Reshaping a minibinder against an isochorismatase-like protein

The target, an isochorismatase-like domain-containing protein from Staphylococcaceae: MKQNSALLIMDMQNGIAKTFPGLDEIVASSNEAIETARKAGIPVIFVRVAFSKNFSEVSPNNKVFTKIKNSGQTMTTEDDSTQIISTLNIKPDDLIITKQRFSAFTGSNLDVLLSGLEVDHLILSGVATSGVVLSTAVEAFDKDFKLTFLEDASADRDIKVHDFLINNIFPKYGDVLTTKAWTEKINN

The starting binder, 66 residues long: DAARARREQQRRLLQLFQALIAEFYLGDGDDEEEFDELLDAFKQAWERNDVGSFGAFDDDDDDDDD

Backbone model:
Amino acid sequence: MKQNSALLIMDMQNGIAKTFPGLDEIVASSNEAIETARKAGIPVIFVRVAFSKNFSEVSPNNKVFTKIKNSGQTMTTEDDSTQIISTLNIKPDDLIITKQRFSAFTGSNLDVLLSGLEVDHLILSGVATSGVVLSTAVEAFDKDFKLTFLEDASADRDIKVHDFLINNIFPKYGDVLTTKAWTEKINN
Amino acid sequence: DAARARREQQRRLLQLFQALIAEFYLGDGDDEEEFDELLDAFKQAWERNDVGSFGAFDDDDDDDDD
């Protein structure tokens, strides 16, 4: 059966990913997934969060993003904090989507891009598991996407949060696989 | 219908969970005990039948091992 998949590598940016424990292992799994996707002709989409210099996009009604605004650091597309970490195998012509909330769809052209690519299956990865991964999954599920979660290419700051999502929440939304198991499915 | 209402409540539960986790990590993280208690309460609510954890529904018609 044909599936039109896209691999989403989410919020693996300097200001976010470098604060997570186990980053080297997450990067290794992410680079394996990127290699697998490229060999299989699966689009790789990098997702990052960024804002205007004054955070004009942040609603005062949103308590979480208001705290980000008040952190004292800008997060424009030009800032180091919003650049994809250099240890990921990103290429100059790779697709990059900039979003402005937890979900990869919010404040971005992701919906339009996925329509143009005729994608109906998202392979989700990145940090945090409880942030961008969770929100993107819930929104994508309601958009009728098939979902695969790469459990070892995702992380949260608390392993108990990550493990609960992986074991108890995400299986209700799609398939949960290691990157190796996913690679074996793609290559066979 | 009731199935749609339960699915919407699951979304709201997940959104609340996410917001609480994000606020903990954006803050100083001093309330580890309170956070662990909240996480455990959420885990129990989700495992037992997610809708019932926020008080609206009794979902006894789940398939059980009987």
């Amino acid at each position: 059966m044909k599936q039109n998949s896209a691999l989403l590598i989410m919020d693996m940016q300097n200001g976010i990913a470098k604060t997570f424990p186990g980053l080297d292992e997450i990067v290794a799994s992410s680079n394996e997934a990127i290699e697998t996707a490229r060999k299989a002709g699966i689009p790789v989409i990098f997702v990052r969060v960024a804002f205007s210099k004054n955070f004009s996009e942040v609603s005062p009604n949103n308590k979480v993003f208001t705290k980000i605004k008040n952190s004292g650091q800008t997060m424009t597309t030009e800032d180091d904090s919003t650049q994809i970490i250099s240890t990921l195998n990103i290429k100059p012509d790779d697709l990059i989507i900039t979003k402005q909330r937890f979900s990869a769809f919010t404040g971005s052209n992701l919906d339009v891009l996925l329509s143009g690519l005729e994608v109906d299956h998202l392979i989700l990865s990145g940090v945090a598991t409880s942030g961008v991964v969770l929100s993107t999954a819930v929104e994508a599920f309601d958009k009728d996407f098939k979902l695969t979660f790469l459990e070892d290419a995702s992380a949260d700051r608390d392993i108990k949060v990550h493990d609960f999502l992986i074991n108890n929440i995400f299986p209700k939304y799609g398939d949960v696989l290691t990157t190796k198991a996913w690679t074996e499915k793609i290559n066979n | 219908d009731a199935a749609r209402a339960r699915r919407e409540q699951q979304r709201r539960l997940l959104q609340l969970f996410q917001a609480l986790i994000a606020e903990f990590y954006l803050g100083d993280g001093d309330d580890e005990e309170e956070f662990d208690e909240l996480l455990d309460a959420f885990k129990q609510a989700w495992e037992r039948n997610d809708v019932g954890s926020f008080g609206a529904f009794d979902d006894d018609d789940d398939d059980d091992d009987d």

The target's site combines hydrophobic residues, including Leu134, Val161, Phe164 and Ile169, with a charged loop from Asp156 to Asp158 and several lysines. The binder meets it with its first two helices. Every structure and outcome here is computed, not measured. Each step substitutes residues in the incumbent, the best binder so far.

Step 1. In p.Lys43Ser/p.Trp46Phe/p.Asp65Gln, two of the original residues touch the target from helix 2: Lys43 rests on Phe164, and Trp46 on Phe164, Ile169 and Lys172. Asp65 has no stable contact. The variant is inferior by the score and yields no reliable pose. Shrinking two side chains over one hydrophobic patch may be the cause, but the substitutions cannot be separated.

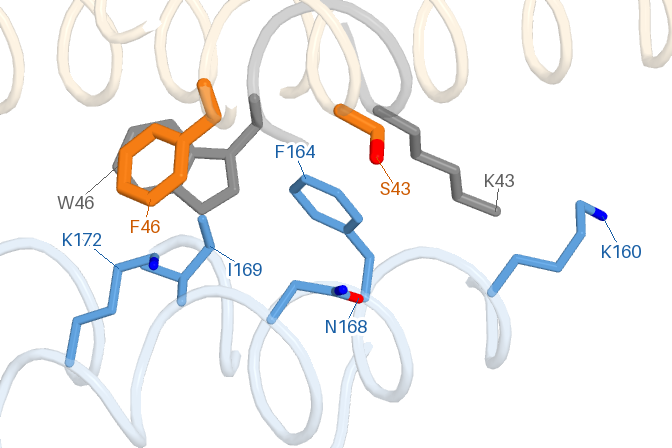
The binder's p.Trp46Phe/p.Lys43Ser near target Phe164, Ile169 and Lys172, with old side chains in gray, new ones in orange and target residues in blue. These views use one predicted model apiece and draw its polar contacts as dashes; some don't hold up in repeat predictions, and the text doesn't count them.

Step 2. The substitution p.Phe35Leu replaces a helix 2 ring that lies against target Val161. It proves superior by the score and becomes the incumbent. Leucine reaches target Asp158 and Lys160 as well as Val161. Binder Phe17, Ile21 and Tyr25 also gain contacts, though Leu26 loses target Ile68. The smaller side chain probably lets both helices settle more snugly.

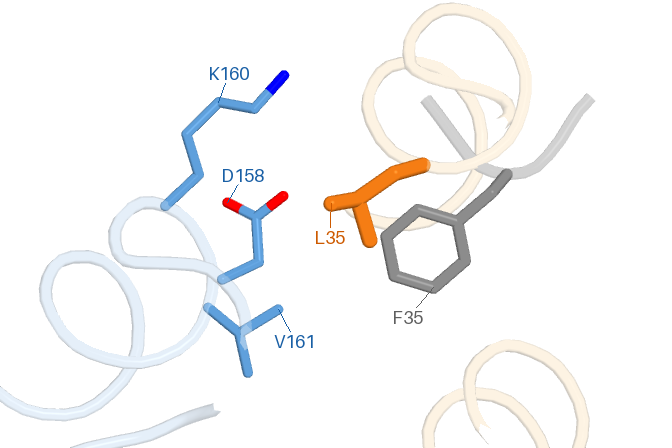
The binder's p.Phe35Leu beside target Asp158, Lys160 and Val161.

Step 3. With p.Tyr25Phe, a hydroxyl disappears from helix 1. The tyrosine packs against target Asp156 and Arg157, and hydrogen-bonds to Asp156 and the backbone of Asp158. The score is essentially unchanged, so the incumbent stays. Phenylalanine loses both bonds but lies against Arg157 and Asp158, suggesting that the ring does much of the work.

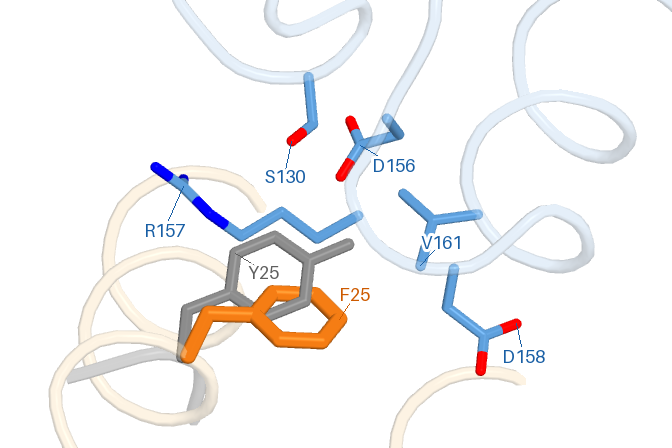
The binder's p.Tyr25Phe beside target Asp156, Arg157 and Asp158.

Step 4. Next comes p.Arg11Ile/p.Ala19Leu/p.Phe42Tyr. Arg11 forms a salt bridge with target Asp142, Ala19 grazes target Val64, and Phe42 sits on target Phe164 and Ile169. By the score, this combination is inferior. Ile11 cannot keep the bridge, although binder Arg7 takes it up. Leu19 adds nothing, Tyr42 loses Ile169, and binder Leu14 loses target Leu134. Poorer hydrophobic packing is a plausible cause, with no single culprit established.

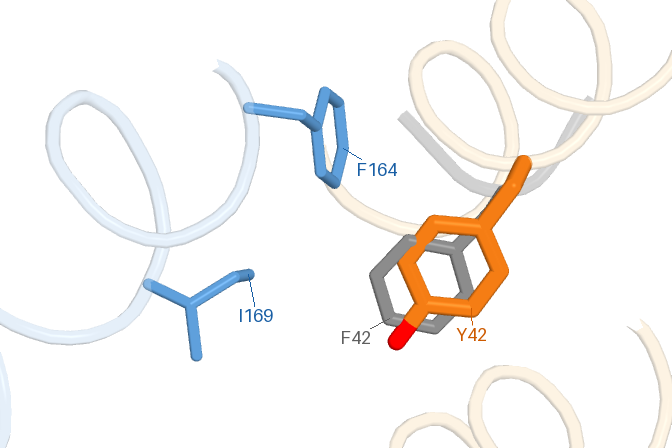
The binder's p.Phe42Tyr beside target Phe164 and Ile169.

Step 5. The pair p.Gln18Ser/p.Glu32Gln alters both contacting helices. Gln18 packs against target Phe102 and hydrogen-bonds to Ser135 and the backbones of Ser130 and Gly131, while Glu32 only brushes target Lys160. The result is superior by the score, and both substitutions are kept. Ser18 retains just the Ser130 bond, but binder Leu14, Ile21 and Ala22 gain packing on target Val138, Ser130 and Phe102, respectively. Gln32 hydrogen-bonds to target Asp158 and Lys160. Serine may let helix 1 approach more closely, and glutamine may suit an acidic neighbor better than glutamate does; either could explain the gain.

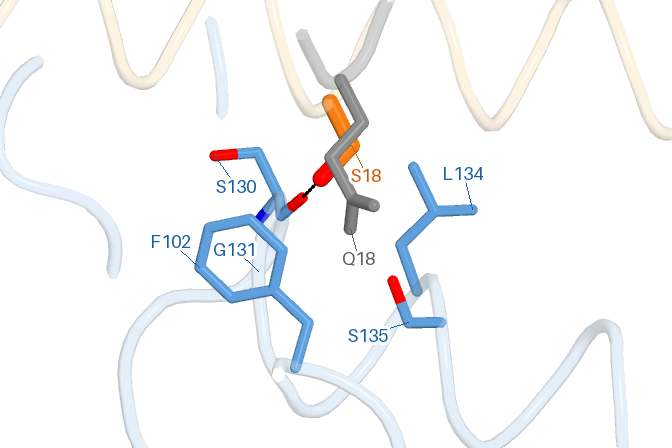
The binder's p.Gln18Ser beside target Phe102, Ser130, Gly131 and Ser135.

Step 6. The substitution p.Tyr25Ile puts a branched aliphatic side chain in place of the ring bonded to the target's Asp156–Asp158 loop. It is far inferior by the score. Isoleucine touches only Arg157, and apparently supplies neither the flat surface nor the polar groups that suit this loop.

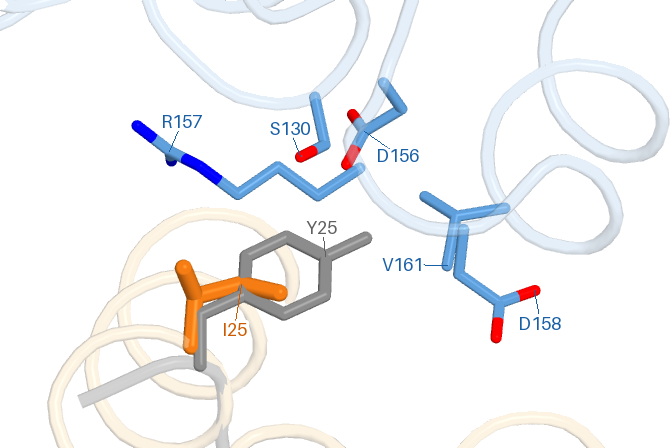
The binder's p.Tyr25Ile beside target Asp156, Arg157 and Asp158.

Step 7. In p.Tyr25His, the same loop-contacting tyrosine gives way to a smaller, polar ring. The score comes out about level, and tyrosine stays. Histidine packs against target Arg157 and hydrogen-bonds to Asp158, which supports the idea that an aromatic shape matters here.

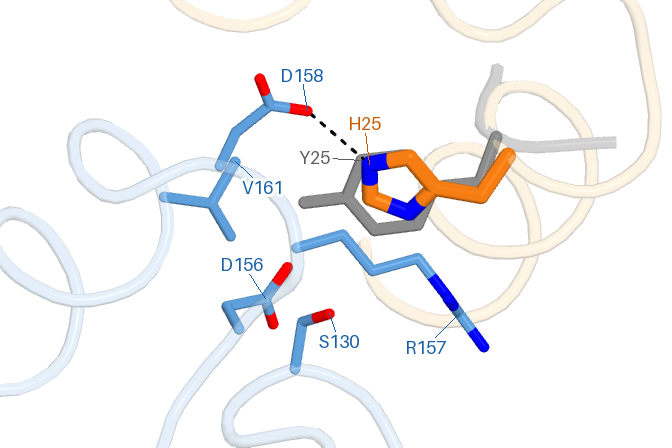
The binder's p.Tyr25His beside target Asp156, Arg157 and Asp158.

Step 8. The substitution p.Gln9Asn shortens a helix 1 residue that has no lasting contact with the target. Superior by the score, it joins the incumbent. Asparagine makes no steady contact either, so the interface offers no explanation.

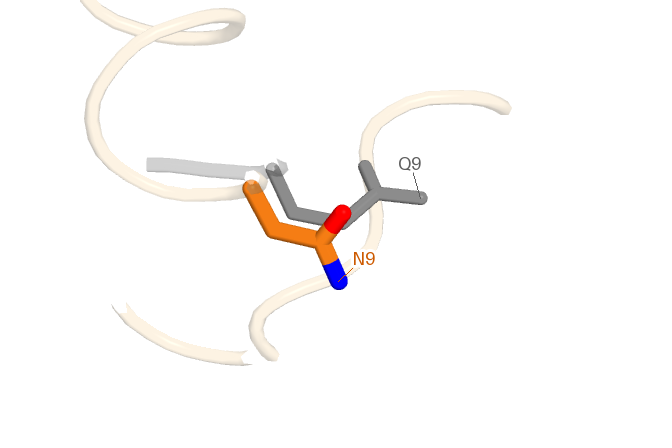
The binder's p.Gln9Asn, with no target residue near enough to draw.

Step 9. With p.Gln10Glu, a residue that skims target Tyr173 acquires a negative charge. The score hardly moves, and the substitution is set aside. Glu10 does form a salt bridge with target Lys172, but exposed charge pairs often gain little over contact with water.

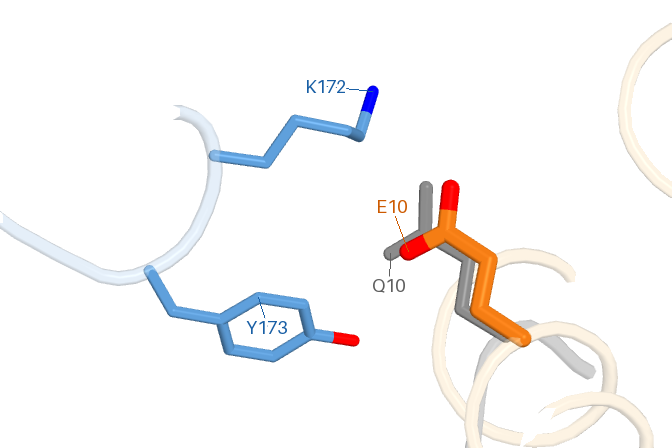
The binder's p.Gln10Glu beside target Lys172 and Tyr173.

Step 10. The same substitution returns in p.Gln10Glu/p.Ala19Thr/p.Lys43Ser. Gln10 and Ala19 lightly touch target Tyr173 and Val64, respectively, and Lys43 lies on target Phe164. This trio is superior by the score and is carried forward. Glu10 again pairs with target Lys172, while Thr19 and Ser43 make only glancing contacts. Since Glu10 alone was level, the other two or the combination presumably matter, though the contacts do not show how. Tolerance of Ser43 here also casts suspicion on p.Trp46Phe in step 1.

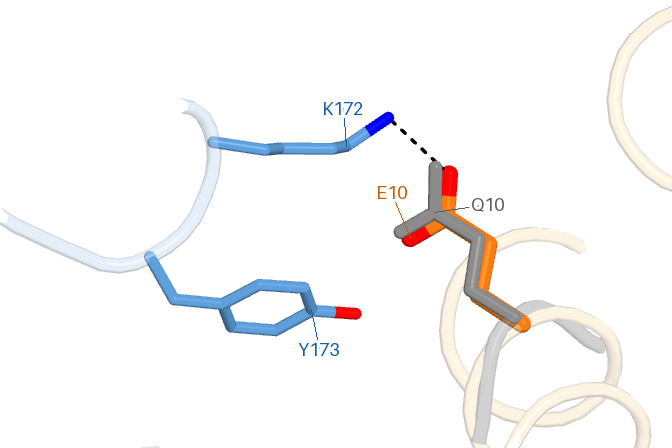
The binder's p.Gln10Glu, one of this step's substitutions, beside target Lys172 and Tyr173.

Step 11. In helix 3, p.Ala56Asp adds charge where alanine has no regular target contact. The variant ties with the incumbent and is not kept. Aspartate also stays off the interface, which probably explains the indifference.

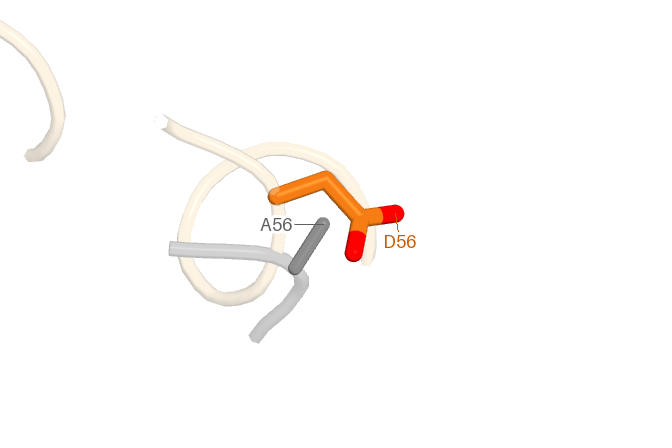
The binder's p.Ala56Asp, with no target residue in drawing range.

Step 12. The substitution p.Gly27Asp gives a side chain to a loop residue that does not engage the target. There is no real change by the score, so glycine remains. Asp27 forms a salt bridge with target Lys67, and binder Glu23 forms another with target Lys63. As in step 9, extra charge pairs seem to be worth little.

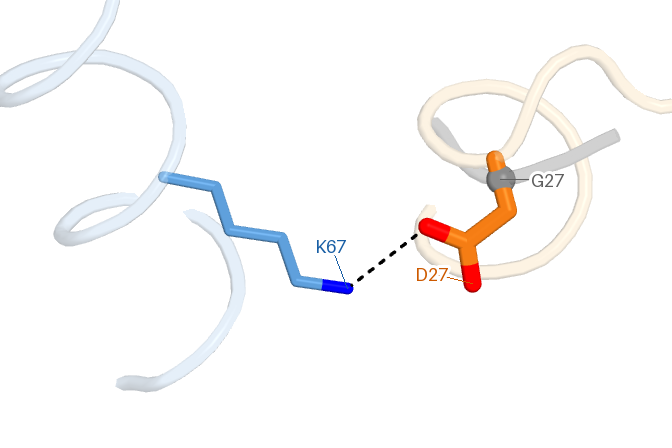
The binder's p.Gly27Asp beside target Lys67.

Step 13. Now p.Tyr25Phe is applied to the updated incumbent, whose tyrosine packs against target Asp156, Arg157 and Asp158 and makes both of its earlier hydrogen bonds. This time the variant is inferior by the score. Phenylalanine again keeps only packing on Arg157 and Asp158. Compared with step 3, this suggests that the hydroxyl's value depends on the surrounding design.

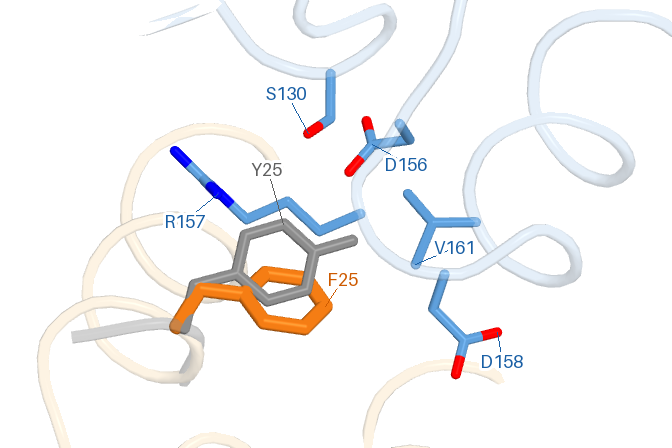
The binder's p.Tyr25Phe in the updated design, beside target Asp156, Arg157 and Asp158.

Step 14. The exchange p.Leu16Met involves a helix 1 residue with no persistent target contact. The two designs score about alike, and leucine is retained. Methionine, similarly hydrophobic, finds no partner on the target either.

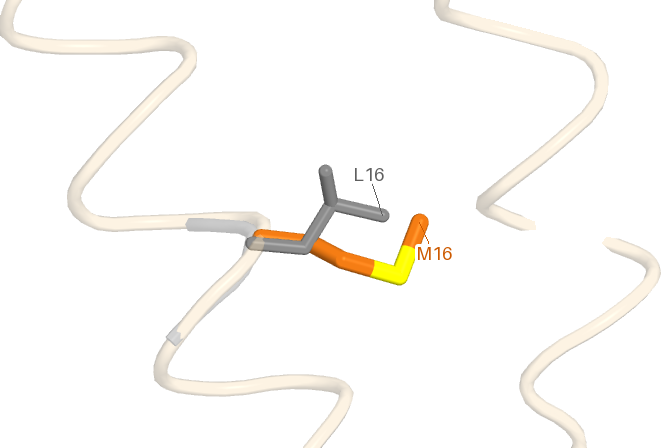
The binder's p.Leu16Met, with no target residue close enough to show.

Step 15. At the binder's C-terminus, p.Asp66Gln removes a charge that has no stable target partner. The outcome is a draw, leaving the incumbent in place. Glutamine is equally unengaged, so this charge appears unimportant.

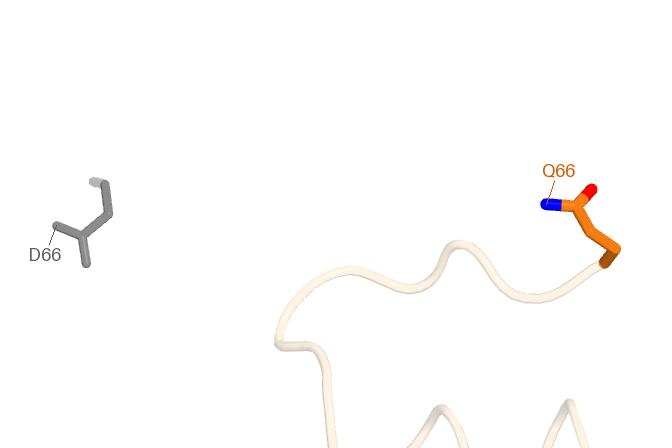
The binder's p.Asp66Gln, with the old binder laid onto the new pose and no target residue close enough to draw.

Step 16. The substitution p.Gly52Gln replaces a helix 3 glycine that lacks steady target contacts. Again the score is about even, and the incumbent holds. Glutamine generally favors helices more than glycine does, but it gains no contact and shows no benefit here.

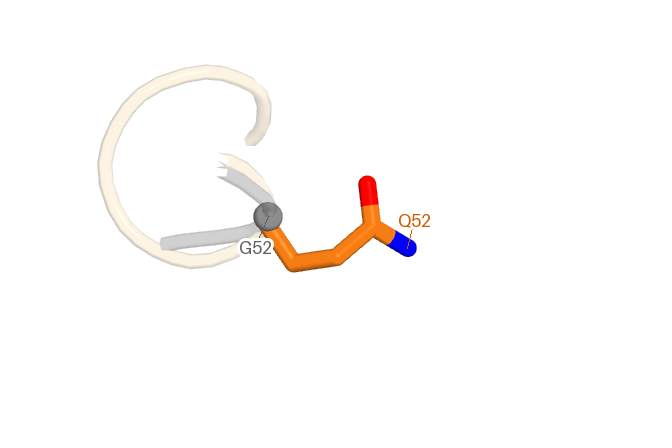
The binder's p.Gly52Gln, with no target residue near enough to show.

Step 17. In p.Glu10Leu/p.Tyr25Asp, the residues replaced are the glutamate paired with target Lys172 and the tyrosine on the target's Asp156–Asp158 loop. The variant is far inferior by the score, and its pose shifts. Leu10 merely grazes target Tyr173, while Asp25 touches Arg157 but sits close to the like-charged Asp156. Binder Phe17 also loses target Phe164. Repulsion and the missing ring are likely causes, although the lost salt bridge may contribute.

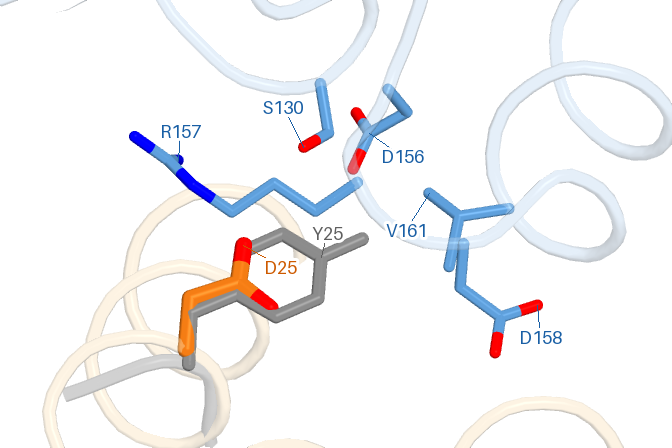
The binder's p.Tyr25Asp beside target Asp156, Arg157 and Asp158.

The best design overall is the incumbent from step 10, carrying p.Gln9Asn/p.Gln10Glu/p.Gln18Ser/p.Ala19Thr/p.Glu32Gln/p.Phe35Leu/p.Lys43Ser. It is far superior to the start by the score, with a confidently predicted interface.

Its sequence: DAARARRENERRLLQLFSTLIAEFYLGDGDDQEELDELLDAFSQAWERNDVGSFGAFDDDDDDDDD

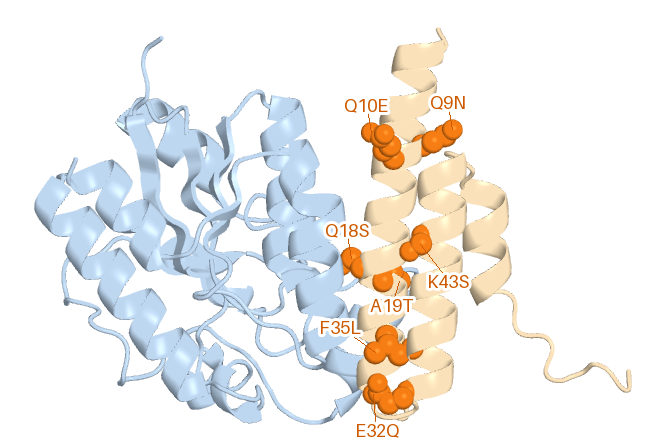
The final complex, with the target in pale blue, the binder in pale orange and side chains that differ from the start as orange spheres.

The predictions favor a binder that covers the target's hydrophobic surface from two helices. Binder Leu14 lies on target Leu134, Val138, Ile169 and Tyr173, while binder Phe17, Ile21, Leu39, Phe42 and Trp46 cover the stretch from target Val161 to Lys172. Binder Ala22 and Leu26 meet target Val64. Most of these were never varied, so their importance is inferred from contacts.

The clearest preference is for an aromatic ring at binder position 25, with tyrosine the safest choice and histidine comparable in its one test. Leucine is favored over phenylalanine at 35, and a small serine at 18 is favored together with a neutral glutamine at 32. Binder Arg7, Glu10 and Asp36 complement target Asp142, Lys172 and Lys160, but adding salt bridges alone brings no clear predicted gain. The models argue against isoleucine or aspartate at 25 and, less firmly because other substitutions came with them, against shrinking Trp46 or adding a hydroxyl to Phe42.